Q: The starting design is a 74-residue minibinder against an anti-sigma factor antagonist from Mizugakiibacter.

Target: MALDIQTAADAQGRCRIVLRGMLDAGTSPRLDQELERVLRDGAPRALVFDLAGLEYVSSAGLRVLFKARRAMQQHGAPLLMVGPQPQVRKVFEIVRATPLDEIFASTEELDRYLDTIQRRMLDAGDEDD

Starting binder: MSAREAYRKARRIFEEKGDKEARREVKRIIEEYLEKNFSGKLRERKLKILDKAFKELDDPDHILIVIEHILFNQ

Co-folded model of the target and the binder:
Amino acid sequence: MALDIQTAADAQGRCRIVLRGMLDAGTSPRLDQELERVLRDGAPRALVFDLAGLEYVSSAGLRVLFKARRAMQQHGAPLLMVGPQPQVRKVFEIVRATPLDEIFASTEELDRYLDTIQRRMLDAGDEDD
Amino acid sequence: MSAREAYRKARRIFEEKGDKEARREVKRIIEEYLEKNFSGKLRERKLKILDKAFKELDDPDHILIVIEHILFNQ
């Protein structure tokens, strides 16, 4: 199975990359190119990898995800993951070196987190009450 | 033995042997490398990460990426 990559940015400066299929040595260069494009002019405010449709990840694929994590860490911005398979989640938990990494079981959980962050920013910057 | 040679040896062992035998031998080889090439709290942290990988991960390819991480980072 090939890899499908869908990238979208929102008005908040957040970037979401949805992956479906197989992330392996044959397909990871496509993700690496997309990551390079996304980071070309600096890091987004948050980078979200939606991994719920990812059926398999090899070491080559994980290396690209670690590259993204390192880049976001250097900019002090979060890398967020949604729905990684249990073994993939464990890899990131085992090697996690930054408090900015967040792993979510579902899109709903991620959306609640993002709504909470957005609400805090509006409360801090908007005193119209 | 260099970090790159240790990694390649670990990969070969996983490719050539059954999972249980491979896991024991790879863990031993990487532990020896860490003991010889790191010291103090850095070594302790890398050994803990290695132990956790072997306890929690099933796929040799996922174990290998953790090994790559501890050999070549920090």

How does it sit?

A: Binder helix 4 lays H62, I65, V66 and H69 on a largely hydrophobic patch that includes target L62, F66, V91, I94 and V95. Binder D61 meets target S58 and S59, and binder E68 forms a salt bridge with target R63. In the preceding loop, binder L57 rests against target K90, V91 and I94, flanked by backbone hydrogen bonds from binder E56 and D58. All structures, gains, losses and neutral effects here are computed, not measured.

Q: In the first trial, does the binder attach better with Y7L and K52M?

A: No, it is predicted to attach about as before, so the starting design remains the current lead. In helix 3, methionine leans on target I94 as lysine does, while position 7 in helix 1 gives up only a glancing touch on target R63.

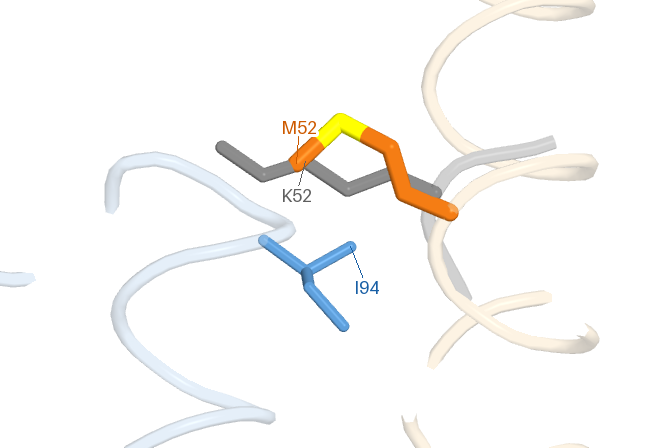
K52M beside target I94, with the old side chain gray, the new one orange and the target blue. Throughout, dashed lines are the polar contacts of just the one model drawn; the discussion ignores those that don't recur across predictions.

Q: Should E68R go into affinity maturation?

A: No, it is predicted to undermine binding. Arginine still touches target R63, but the salt bridge becomes a pairing of positive charges, which probably repel.

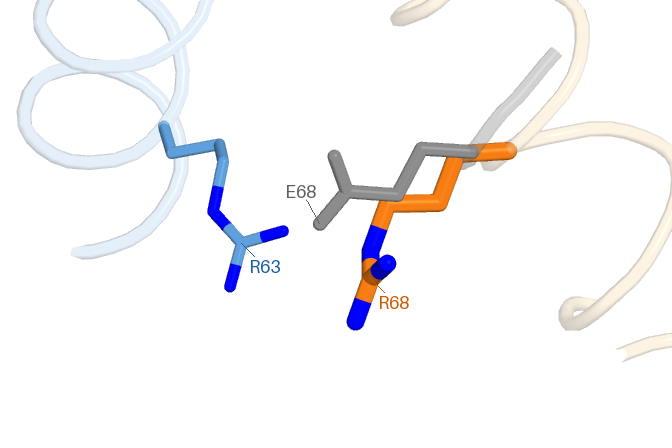
E68R beside target R63.

Q: Is E56D with D61R a gain or a loss?

A: A predicted loss. Binder position 56, ending helix 3, loses its backbone hydrogen bonds to target Q87 and K90. Position 61 leaves target S58 and S59 for Y56, and binder H62 loses its hydrogen bond to the target V57 backbone. The pose seems to shift, and either mutation could be responsible.

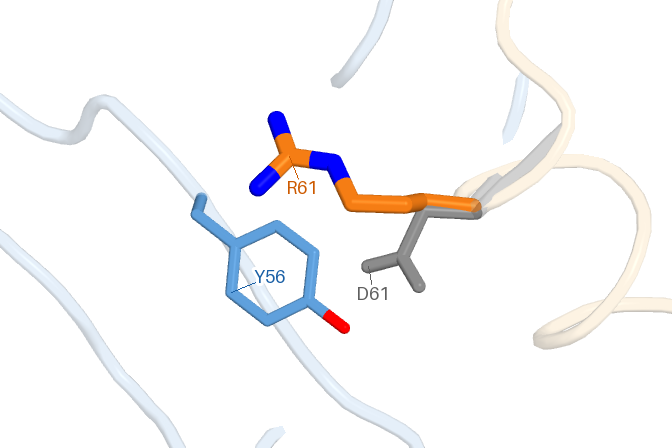
D61R near target Y56, with the old binder overlaid on the new pose.

Q: I only have budget for improvements. Does D58P with D61L qualify?

A: It doesn't; predicted binding falls sharply, and no reliable pose emerges. Proline may distort the loop near target Q87, and leucine cannot reproduce aspartate's hydrogen bond to the target S59 backbone, but their effects cannot be separated.

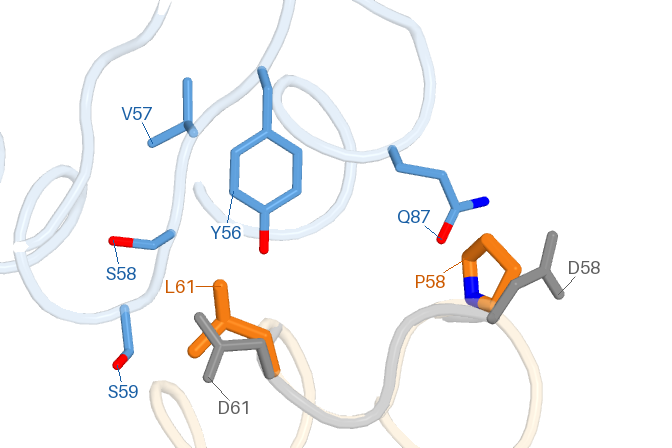
D58P and D61L on the earlier pose, near target S58, S59 and Q87.

Q: Is I65D a help, a hindrance or neither?

A: A major hindrance, as modelled, leaving the binder's placement uncertain. Isoleucine nestles among target S59, L62, R63 and F66. Burying a charge there probably costs more than the nearby arginine can repay.

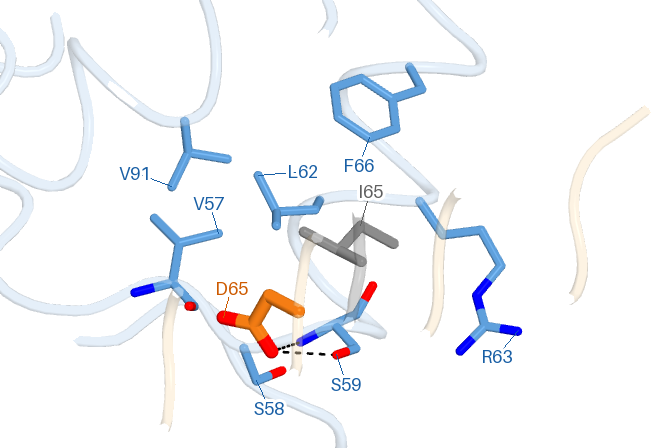
I65D among target S59, L62, R63 and F66.

Q: Does the binder attach better after H62F?

A: Yes, it is predicted to, and this becomes the current lead. Histidine's hydrogen bond to the target V57 backbone goes, but phenylalanine keeps target L62 and V91 and adds S59, Q87 and V88. Filling this mostly nonpolar pocket apparently outweighs the lost bond.

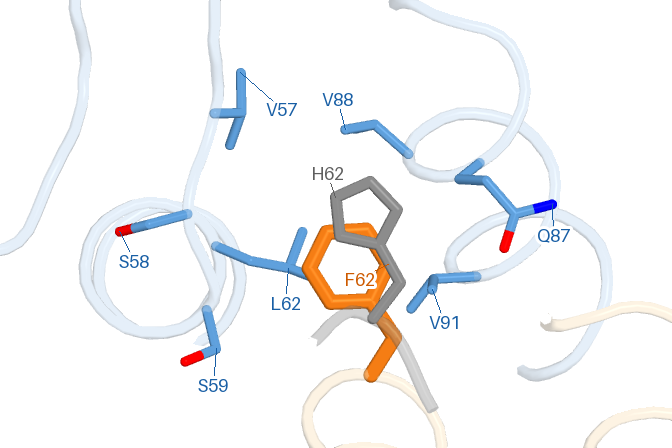
H62F among target V57, L62, Q87, V88 and V91.

Q: Should D61N be carried forward?

A: No, it is expected to weaken binding. The current lead's aspartate sits against target S59, which asparagine only grazes. The two are similar in size, so the negative charge may matter here, at the start of helix 4.

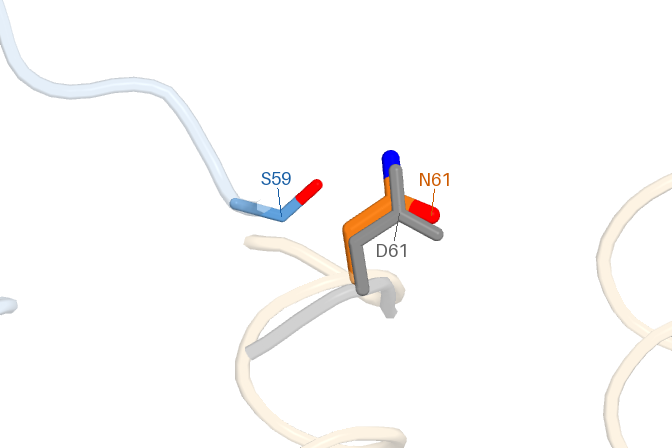
D61N beside target S59.

Q: Do L57Y and H69D together make a gain or a loss?

A: A large predicted loss, with no dependable pose. Tyrosine may crowd leucine's place against target K90, V91 and I94, while aspartate brings a charge to where histidine meets target F66 and V95. Either could do the damage.

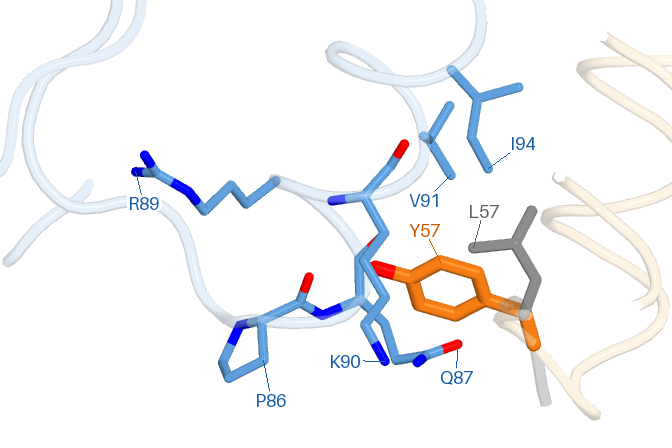
L57Y on the earlier pose, near target K90, V91 and I94.

Q: Does L57R earn a place in my budget?

A: It doesn't; computed binding drops steeply, and the binder finds no convincing position. Arginine probably suits neither the nonpolar target V91 and I94 nor the positive target K90, all of which leucine touches.

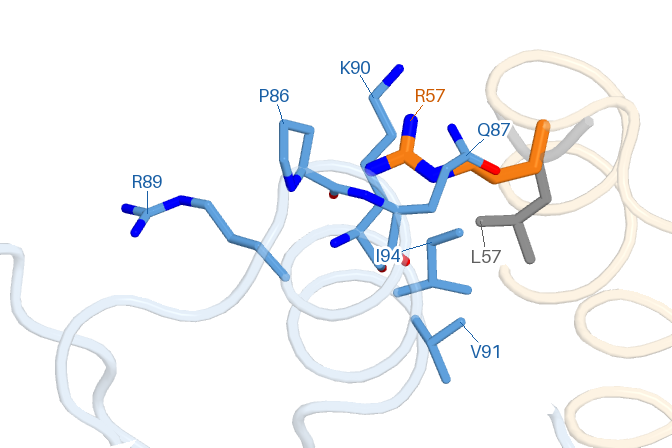
L57R on the earlier pose, near target K90, V91 and I94.

Q: What is the verdict on D58P with H69F?

A: A predicted hindrance. Phenylalanine keeps histidine's contacts with target F66 and V95. Proline still touches target Q87 but loses the backbone hydrogen bond, and binder E56 loses its bonds to target Q87 and K90. That points toward proline disturbing the loop, though no trial tests it alone.

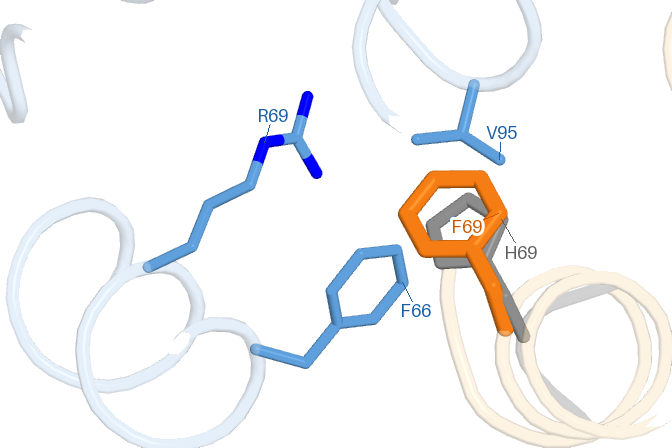
H69F near target F66, R69 and V95.

Q: Does L57F make the binder attach better?

A: No, it is predicted to attach far less well. Phenylalanine reaches the same target K90, V91 and I94, but binder E56 and D58 lose their backbone hydrogen bonds to the target. The bulkier ring may push the loop away, so being hydrophobic seems insufficient here.

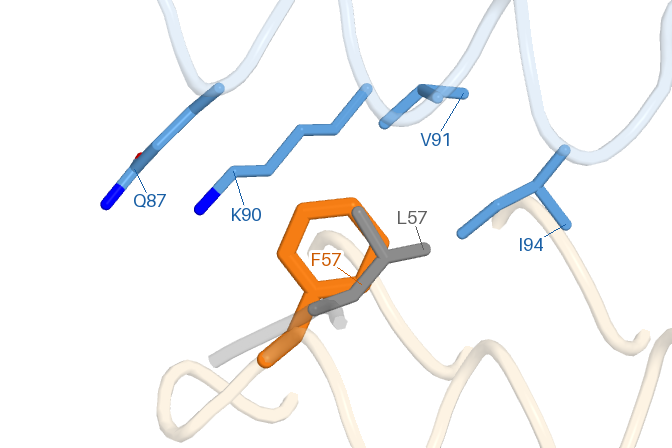
L57F among target Q87, K90, V91 and I94.

Q: Should R11K and L57K go into affinity maturation together?

A: No, they are predicted to undermine binding badly, leaving no trustworthy pose. Binder R11, in helix 1, has no stable target contact to lose. Lysine replacing leucine beside target K90 is the likelier cause, echoing L57R.

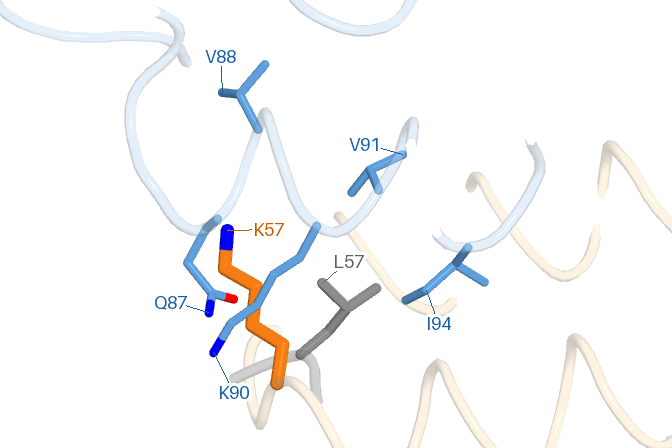
L57K on the earlier pose, near target K90, V91 and I94.

Q: Is L57Y with H69V a gain or a loss?

A: A heavy loss in the prediction, with the pose unresolved. Valine may fall short of target F66 and V95. Still, both L57Y variants fare badly, as does L57F alone, suggesting that a ring fits poorly in leucine's place.

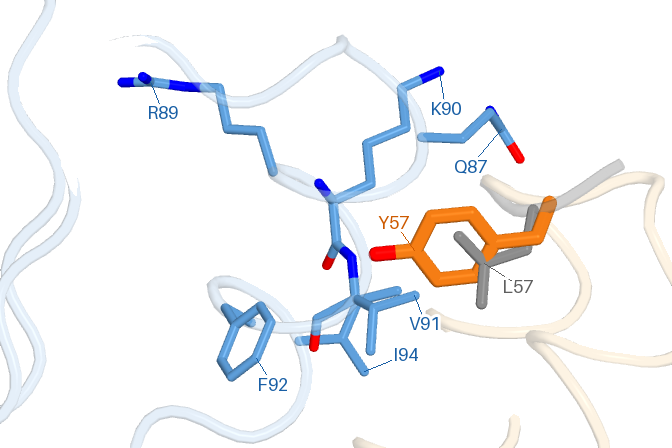
L57Y on the earlier pose, near target Q87, K90, V91 and I94.

Q: Does Y7R with I65V qualify for the budget?

A: It qualifies; predicted binding goes up, and both mutations join H62F in the current lead. The smaller valine keeps isoleucine's contacts with target S59, L62, R63 and F66, and binder F62 gains target S58. However, hydrogen bonds from binder Y7 to target R63 and binder E56 to target K90 disappear, and the new arginine makes no lasting contact. These changes do not clearly explain the gain, and neither mutation can take sole credit.

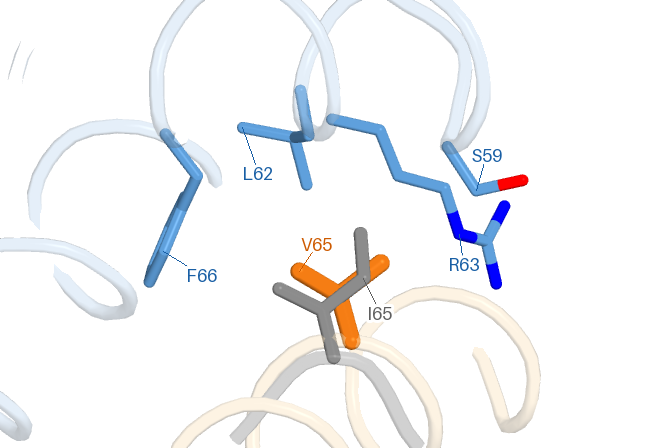
I65V among target S59, L62, R63 and F66.

Q: Do R11K and F62Y help, hinder or do neither?

A: They are predicted to hinder. Lysine removes binder R11's close approach to the like-charged target R63. Tyrosine hydrogen-bonds to the target V57 backbone but loses target S58 and S59, while binder H69 slips off target F66. Packing again seems worth more than that bond, though the paired mutations leave this uncertain.

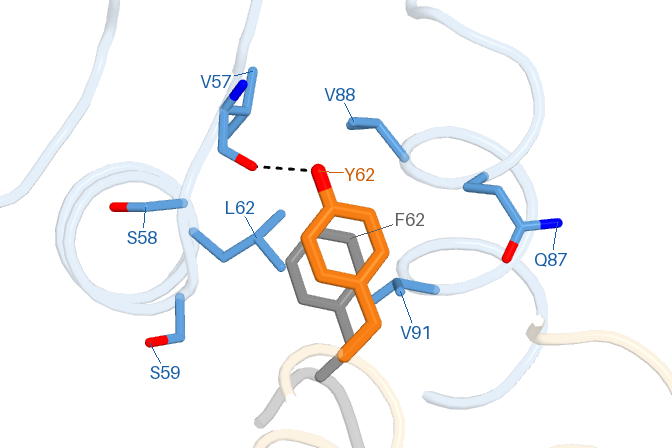
F62Y among target V57, S58, S59, L62 and V91.

Q: Does the binder attach better after V66T?

A: No, its modelled attachment is far weaker. Threonine touches target V95 as valine does, and binder F62 loses target S59. So small a change hardly explains the drop; burying a hydroxyl in nonpolar surroundings may be the cost.

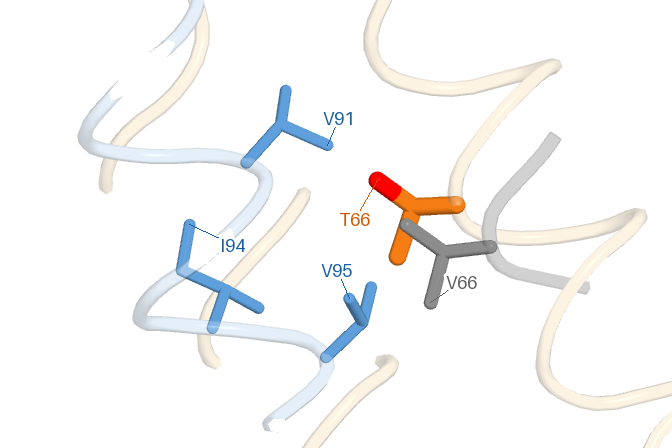
V66T near target V91, I94 and V95.

Q: Which design is best overall?

A: The one carrying Y7R, H62F and I65V. It is predicted to bind far better than the start, with a confidently modelled interface.

Final binder: MSAREARRKARRIFEEKGDKEARREVKRIIEEYLEKNFSGKLRERKLKILDKAFKELDDPDFILVVIEHILFNQ

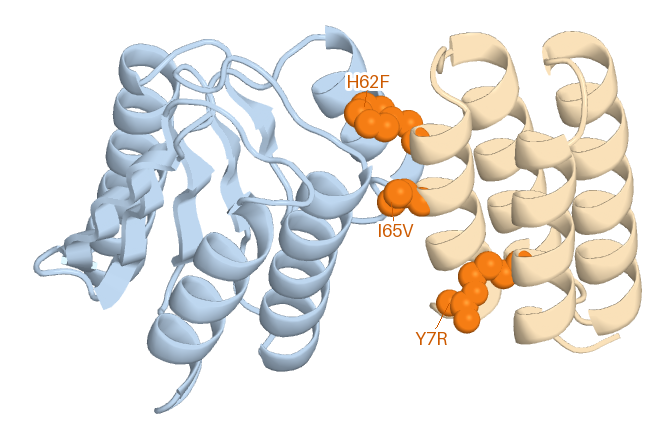
The final complex, with the target pale blue, the binder pale orange and the mutated side chains as orange spheres.

Q: What does this target want from a binder?

A: The predictions favor a closely fitted hydrophobic center. On the binder, that means leucine at 57 against target K90, V91 and I94, and phenylalanine at 62 among target L62, V88 and V91. It also means a compact aliphatic residue at 65 by target F66, and valine at 66 against target V95. Binder H69 extends this patch, though it is never varied alone.

At the edges, they favor binder E68 opposite target R63, and a loop that lets the binder backbone at 56 and 58 hydrogen-bond to target Q87. Aspartate outperforms asparagine at binder position 61, although it has no steady contact in the final design. The predictions argue against rings or positive charges at binder position 57, aspartate at 65, threonine at 66, arginine at 68 and, less certainly, proline at 58 and tyrosine at 62.